# Designing a minibinder for anthranilate synthase component 2

Target, anthranilate synthase component 2: MILIIDNYDSFTYNLAQYISELYEPTIVYRSDKVAIEQIKKLKPKAIIISPGPGKPEDAGISINLVETLGPQIPILGICLGHQTIGQVFGAKISLAPILMHGKTSLIFHNKIGLFEDIENPFLATRYHSLIIENSNLPELLNITAWTSDGLIMGIEHTYYKHIQGIQFHPESILTEPGKQLLENFLKKYVI

Starting binder: MEKKSYEEVKAAAVKLFKEHGAEELIEILDWLDEPKYFEFKDGDIVEFFDEDGELIFAVIRRKQ

Folding the sequences together gives this model.
Amino acid sequence: MILIIDNYDSFTYNLAQYISELYEPTIVYRSDKVAIEQIKKLKPKAIIISPGPGKPEDAGISINLVETLGPQIPILGICLGHQTIGQVFGAKISLAPILMHGKTSLIFHNKIGLFEDIENPFLATRYHSLIIENSNLPELLNITAWTSDGLIMGIEHTYYKHIQGIQFHPESILTEPGKQLLENFLKKYVI
Amino acid sequence: MEKKSYEEVKAAAVKLFKEHGAEELIEILDWLDEPKYFEFKDGDIVEFFDEDGELIFAVIRRKQ
């Protein structure tokens, strides 16, 4: 089963619908209603951390699960979830230079892993005021995707490649390769 | 939304999971001490709520 940790995002069910079309069953669990021991009992094949309001400290169980389960269980973090992964591994989270509220950007990427067979660049929806800072990025993190002006749009852990983060929203209809990106995550790191 | 006892919630969920070939999800019910009711939605979504009416989790399955 695939576990989605819901940080109270308005579009969590859109994400869950895409995942359920690729892998069954899918469980959506509110991030403040679950403990690590309960997640371990579920034995998820992968964990997806949803977007949500605020900063990583506001994301319920999300920091703890990345820290404790990330080495063993594939994790995809989206928006807030991506920032949570960054922060756990020592990146700084700061204000984005421009607030993005439902606008699209061109996303450039490394053409491998999550981004295999994905158009480069592609358009993706962005909903965020916070970003992972590029300066002094920890050696534990690799950049996998970026905007033309150098904003980080994707990361992975250097050693645990199954820990993946994206700043943009694959569940948006304006992110055309979004479902393919989710399928790549499942095929490359989970199945 | 229907309100049922905890035992009724568990029994109905077990029956639903068996009917849809999802017996592997019955174990989730073993650690649900809080739910007071559940709600079916289109597309085989089952939502589980606490005593205050707040969502705890949902199970999503595709129809065959």

All structures and binding effects described here are computed, and none has been measured.

## Design 1: I56Q/F57V

What happens when the binder's third strand takes glutamine at position 56 and valine at 57?

Prediction: I56Q/F57V is computed to be unfavorable, so the starting binder remains the reference, the best design so far. There, binder Ile56 and Phe57 both rest against target Tyr29, and Ile56 makes a backbone hydrogen bond with target Arg30. The variant has no reliable bound structure. A polar amide and a smaller side chain probably cover the tyrosine less well, though their effects cannot be separated.

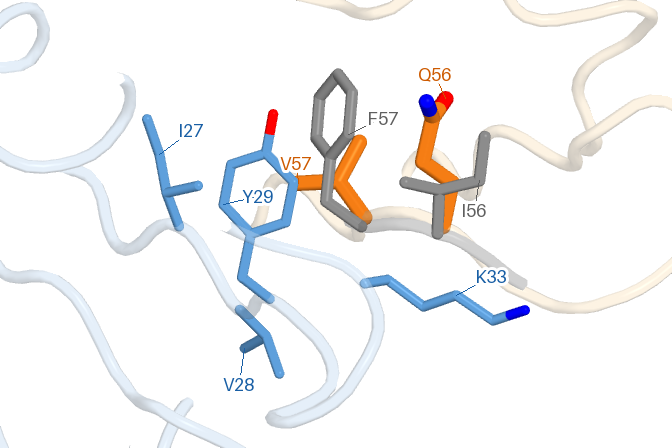
I56Q/F57V near target Ile27, Val28, Tyr29 and Lys33, with old side chains gray, new ones orange and target residues blue. These views use one predicted model apiece and draw its polar contacts as dashes; some don't hold up in repeat predictions, and the text doesn't count them.

## Design 2: L25F/V59D

How does the binder fare with phenylalanine in its second helix and aspartate in its third strand?

Prediction: L25F/V59D is expected to reduce affinity greatly and is dropped. In the reference, binder Leu25 lies against target Pro25, while binder Val59 only grazes target Thr26 and Ile27. The variant cannot be placed with confidence. Aspartate is a poor strand former and brings charge near a nonpolar patch, but the bulkier phenylalanine may also contribute.

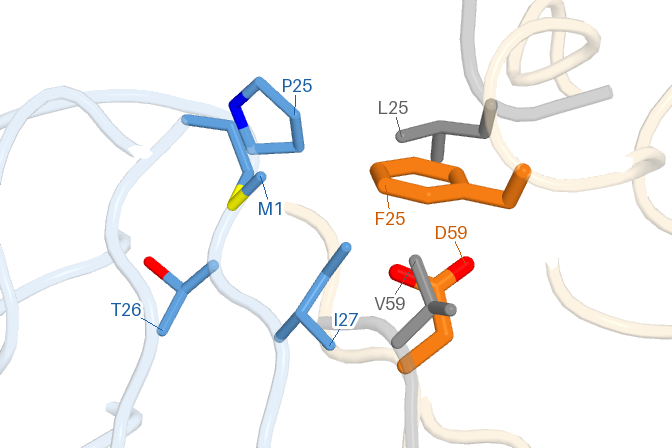
L25F/V59D beside target Met1, Pro25, Thr26 and Ile27.

## Design 3: W31H/I56S/F57W

Suppose binder positions 31 and 56 become smaller and more polar while 57 grows. What follows?

Prediction: W31H/I56S/F57W is computed to be strongly unfavorable, and the reference stands. Binder Trp31 originally meets target Gln38 and Leu42, while binder Ile56 and Phe57 cover target Tyr29. No dependable complex emerges afterward. Histidine and serine plausibly give up nonpolar surface that the new tryptophan cannot replace.

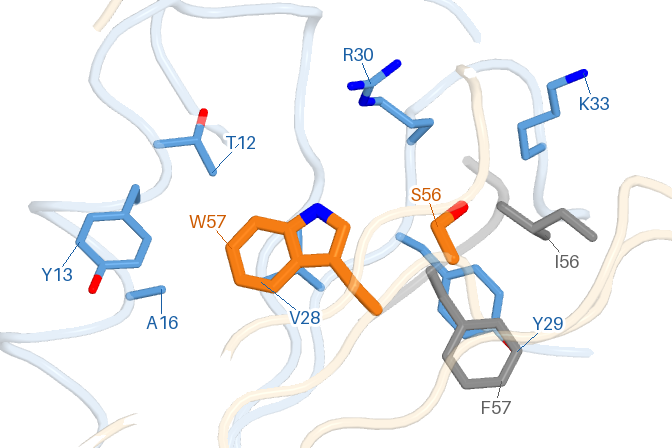
I56S/F57W with target Tyr13, Val28, Tyr29, Arg30 and Lys33.

## Design 4: E47I/I60S/R61N/R62K

What comes of changing binder Glu47, in the second strand, together with positions 60 to 62?

Prediction: Affinity is expected to fall sharply with E47I/I60S/R61N/R62K, so none is kept. In the reference, binder Glu47 hydrogen-bonds to target Tyr13, and binder Ile60 sits on target Ala16 and Val28. Binder Arg61 hardly reaches the target, but Arg62 hydrogen-bonds to the backbone of target Ser20 and Glu21. The new arrangement is uncertain. Several losses may add up, since isoleucine cannot form a side-chain hydrogen bond, serine offers little packing, and lysine lacks arginine's forked donor group.

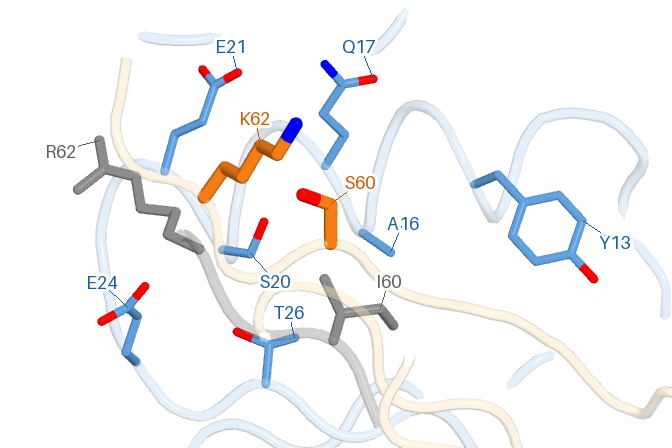
I60S/R62K near target Ala16, Gln17, Ser20 and Glu21.

## Design 5: E24I/W31Y/A58T/I60K

Where do two substitutions in the binder's second helix and two in its third strand lead?

Prediction: E24I/W31Y/A58T/I60K is computed to be unfavorable and is set aside. Binder Glu24 has no lasting contact to lose, whereas Trp31 touches a target helix. Binder Ala58 and Ile60 pair their backbones with target Val28 and Thr26, and their side chains meet target Tyr13 and Ala16. With no trustworthy structure for the variant, one inference is that threonine and charged lysine suit this largely nonpolar seam poorly.

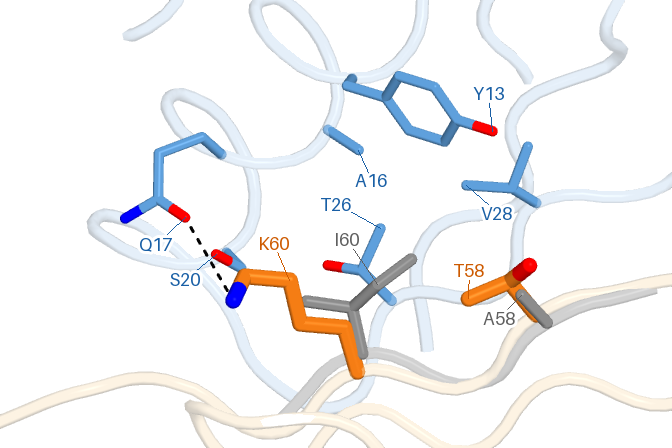
A58T/I60K among target Tyr13, Ala16, Thr26 and Val28.

## Design 6: L32I/L55H/R61M

What if two loop leucines of the binder become isoleucine and histidine, and Arg61 becomes methionine?

Prediction: L32I/L55H/R61M is computed to be about neutral, leaving the reference in place. Binder His55 leans on target Arg30 as leucine did, which suggests that leucine is not essential there. Binder positions 32 and 61 lose only glancing contacts. Elsewhere, binder Trp31 gains a backbone hydrogen bond to target Gln38, and binder Ile60 trades packing against target Val28 for Ser20 and Thr26, with no apparent net benefit.

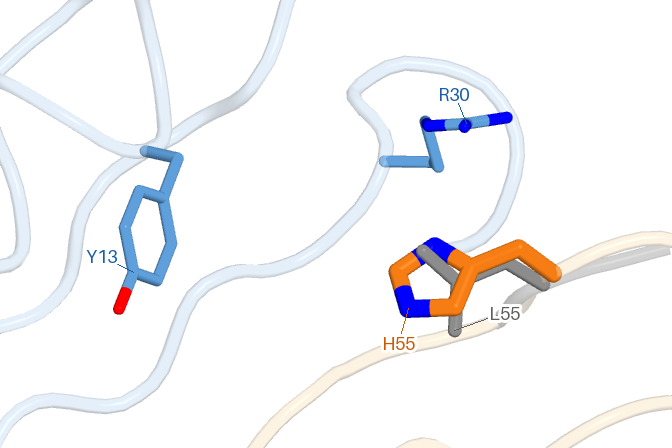
L55H beside target Tyr13 and Arg30.

## Design 7: L25W/L55D/I56V/F57L

How do tryptophan at binder position 25, aspartate at 55 and smaller hydrophobic residues at 56 and 57 combine?

Prediction: L25W/L55D/I56V/F57L is expected to reduce affinity and is not carried forward. The four original side chains cover target Pro25, Arg30 and Tyr29, and their replacements yield no clear binding mode. Valine and leucine may leave Tyr29 more exposed. Aspartate could in principle attract Arg30, but it lacks leucine's surface for lying along an arginine side chain.

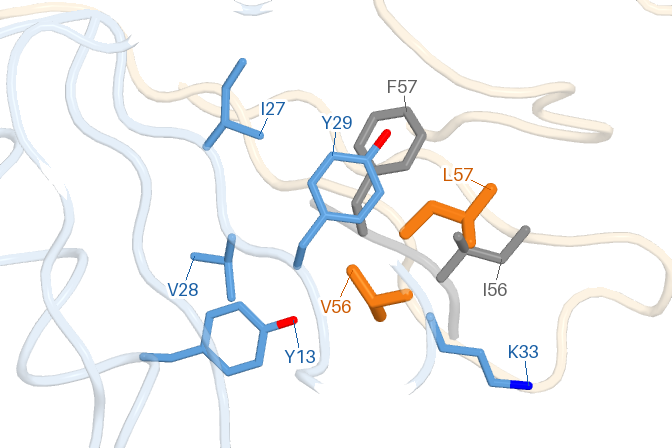
I56V/F57L near target Ile27, Val28, Tyr29 and Lys33.

## Design 8: Y37A/I60V

What is the effect of trimming binder Tyr37, in the first strand, and Ile60, in the third?

Prediction: Y37A/I60V is computed to be favorable and becomes the reference. Binder Val60 keeps the backbone bond to target Thr26 and the contact with Ala16, while exchanging target Val28 for Gln17. Binder Leu32 also settles against target Tyr29. Valine is a good strand former and may fit more comfortably beside the target helix. Position 37 has no persistent target contact before or after, yet an indirect contribution remains possible.

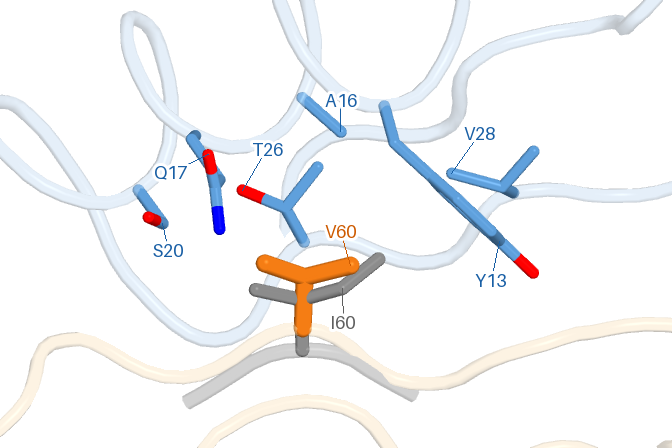
I60V with target Ala16, Gln17, Thr26 and Val28.

## Design 9: D50Q/L55D/R62T

What happens when the charges change at three loop positions of the binder?

Prediction: D50Q/L55D/R62T is expected to reduce affinity substantially and is discarded. In the reference, binder Asp50 forms a salt bridge with target Lys33, and binder Leu55 rests on target Arg30. Binder Arg62 pairs with target Glu24 and bonds to the backbone of target Ser20 and Glu21. The variant's position is unresolved, but neutral glutamine and threonine cannot form those salt bridges, a likely part of the cost.

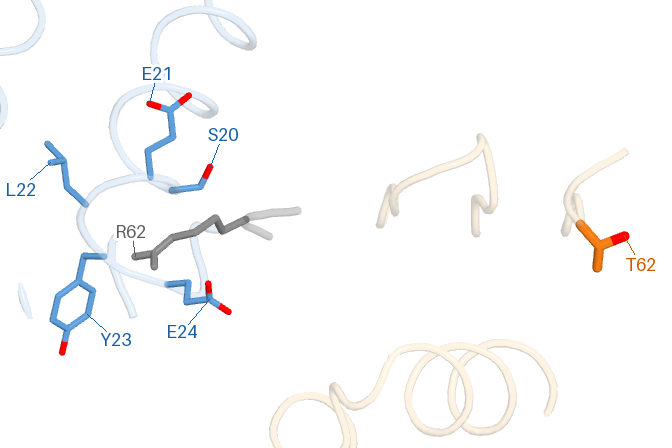
R62T, with the variant overlaid on the earlier design's pose, near target Ser20, Glu21 and Glu24.

## Design 10: L32V/D44S/L55D/V60D

How does the binder respond to aspartates at 55 and 60, with valine at 32 and serine at 44?

Prediction: The computed effect of L32V/D44S/L55D/V60D is very unfavorable, and the reference holds. Beforehand, binder Leu32 contacts target Tyr29 and Leu42, binder Leu55 meets target Arg30, and binder Val60 meets target Ala16 and Gln17. Binder Asp44 has no stable partner. No convincing complex is found afterward. Burying a carboxylate against Ala16 would probably be costly, and the shorter Val32 may loosen packing too.

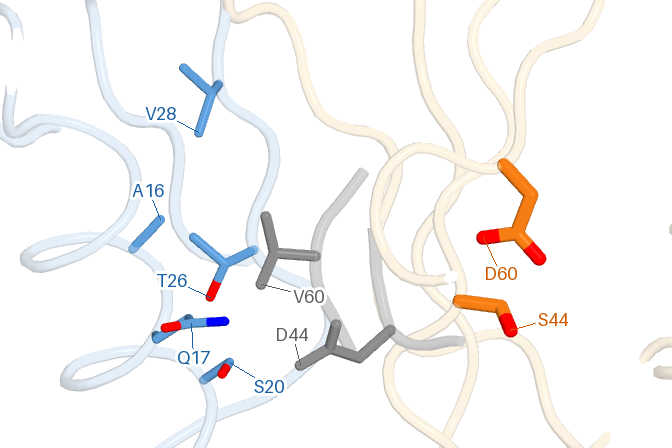
D44S/V60D, with the variant superimposed on the earlier design's pose, near target Ala16, Gln17 and Thr26.

## Design 11: L55E/I56D/V59T

And if binder positions 55 and 56 both turn acidic while 59 becomes threonine?

Prediction: L55E/I56D/V59T is computed to be highly unfavorable and goes no further. In the reference, binder Leu55 and Ile56 together cover target Tyr29, Arg30 and Lys33, while binder Val59 makes only slight contact. The variant has no well-defined placement. Although Arg30 and Lys33 are positive, the acids presumably sacrifice more in packing and strand stability than they recover through charge.

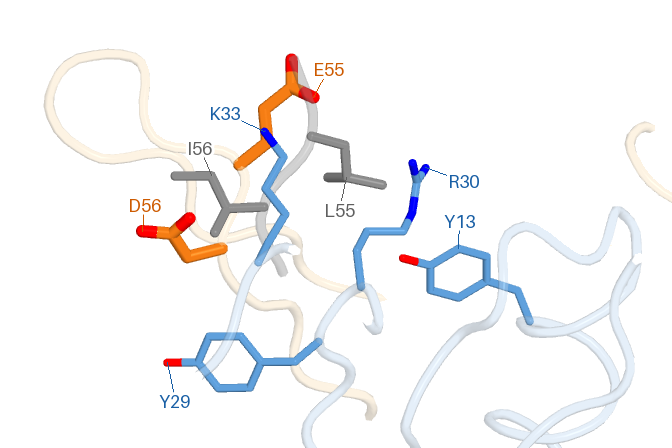
L55E/I56D beside target Tyr29, Arg30 and Lys33.

## Design 12: L25F/V60L

What do larger hydrophobic side chains do at binder positions 25 and 60?

Prediction: L25F/V60L is expected to reduce affinity, so Leu25 and Val60 stay. These binder residues contact target Pro25 and the target's Ala16 and Gln17, respectively, and the new contacts cannot be assigned reliably. Both replacements remain nonpolar, which points toward shape as the difficulty. L25F has now appeared in two unfavorable designs, though never alone.

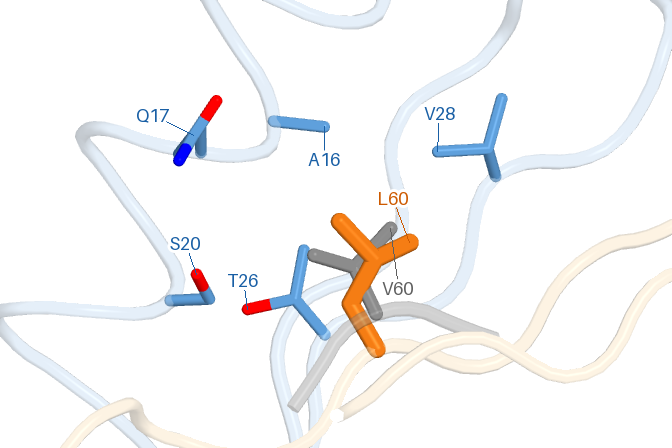
V60L among target Ala16, Gln17, Ser20, Thr26 and Val28.

## Design 13: D33S/F57Y/V59I/R61F

What results from serine at binder loop position 33 plus three substitutions along the third strand?

Prediction: D33S/F57Y/V59I/R61F is expected to enhance affinity greatly, and all four enter the reference. Binder Ser33 retains aspartate's hydrogen bond to target Gln38 and adds backbone and side-chain bonds to target Tyr29. Binder Tyr57 still covers Tyr29 and now reaches target Ile27, which binder Ile59 also packs against. Binder Phe61 gives up arginine's salt bridge with target Glu24 and merely brushes target Ser20. The added bonding and nonpolar burial plausibly outweigh that loss, but no single substitution can claim the gain.

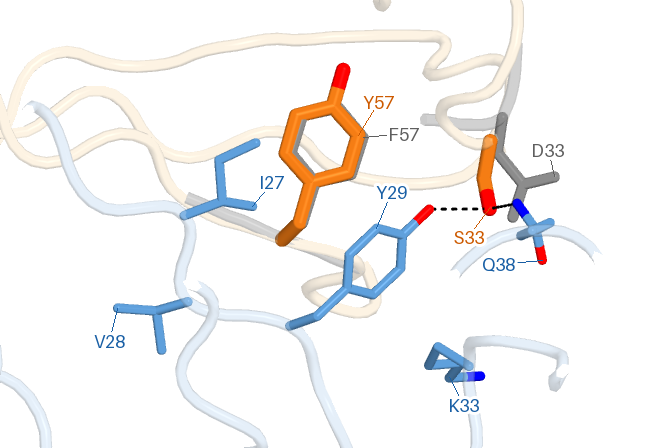
D33S/F57Y with target Ile27, Tyr29, Lys33 and Gln38.

## Design 14: I28Y/W31L/D44N

Suppose the binder's second helix gains a ring at 28 and loses one at 31, while Asp44 becomes asparagine. What then?

Prediction: I28Y/W31L/D44N is computed to be favorable, giving a new reference. Binder Ile28 touched target Leu42, whereas Tyr28 spreads over target Met1, Pro25 and Ile27. Binder Leu31 takes over Leu42, in place of tryptophan's contacts with target Gln38 and Lys41. Binder Asn44 turns a faint contact with target Gln17 into a hydrogen bond. The helix seems to share out the nonpolar surface better, although the new bond may matter as well.

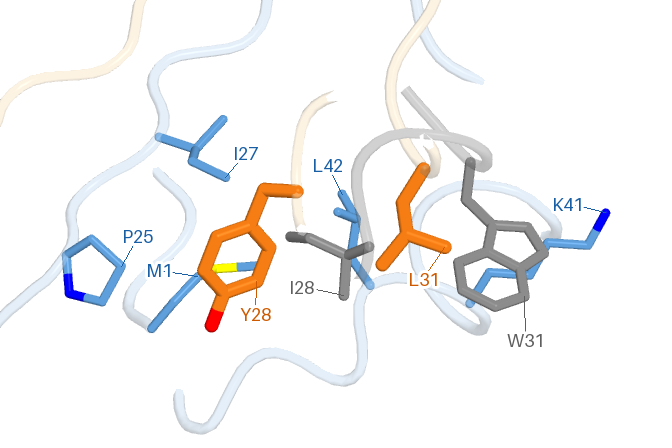
I28Y/W31L near target Met1, Pro25, Ile27, Lys41 and Leu42.

## Design 15: E47Q/E54R/L55A/A58R

How does a more positive binder fare, with glutamine at 47, alanine at 55 and arginines at 54 and 58?

Prediction: Reduced affinity is expected for E47Q/E54R/L55A/A58R, and the reference is unchanged. Binder Gln47 loses glutamate's hold on target Tyr13. Binder Arg58 keeps the backbone bond to target Val28 but packs there instead of on Tyr13. The salt bridges from binder positions 50 and 54 to target Lys33 both disappear, perhaps because Arg54 repels the lysine, and binder Ala55 scarcely reaches target Arg30. A new hydrogen bond from binder Asp42 to Tyr13 apparently does not compensate.

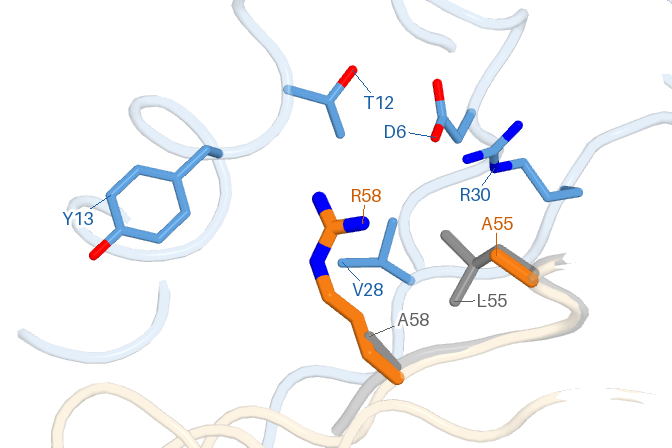
L55A/A58R with target Tyr13, Val28 and Arg30.

## Design 16: F38I

What does replacing phenylalanine with isoleucine in the binder's first strand do?

Prediction: F38I is computed to be favorable and is kept. Neither side chain makes sustained contact with the target, so the contacts do not explain the gain. An effect on the binder's own packing is possible.

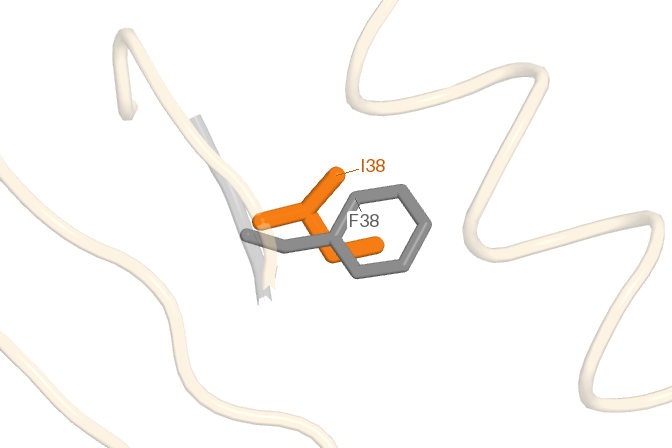
F38I, with no target residue close enough to be drawn.

## The combined substitutions

Design 16 is the best overall, with a confidently modelled interface, and is expected to enhance affinity greatly over the start. It carries I28Y/W31L/D33S/Y37A/F38I/D44N/F57Y/V59I/I60V/R61F.

Final binder: MEKKSYEEVKAAAVKLFKEHGAEELIEYLDLLSEPKAIEFKDGNIVEFFDEDGELIYAIVFRKQ

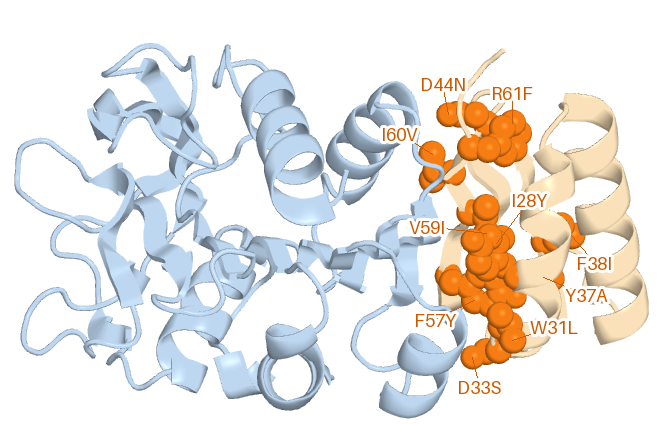
The final complex, with the target pale blue, the binder pale orange and side chains that differ from the start as orange spheres.

## What does this target want from a binder?

The predictions favor a binder strand that pairs with the target's own, through backbone bonds from binder positions 56, 58 and 60 to target Arg30, Val28 and Thr26. The favored side chains are isoleucine at 56 and an aromatic ring at 57 over target Tyr29, alanine at 58 against target Tyr13, and compact valine at 60 against target Ala16.

Beside that strand, they favor binder Leu25, Tyr28, Leu31 and Leu32 covering the nonpolar surface of target Met1, Pro25, Ile27 and Leu42. Polar partners complete the interface: binder Ser33 for target Tyr29 and Gln38, binder Asn44 for target Gln17, binder Glu47 for target Tyr13, and acids at binder 50 and 54 for target Lys33. Leucine or histidine at binder 55 can lie along target Arg30.

Because most substitutions come in groups, the cautions are inferences. The predictions disfavor acids at binder 55, polar or charged residues at 56, 59 and 60, larger residues at 25 and 58, replacement of Arg62, and removal of the acids that face target Tyr13 and Lys33.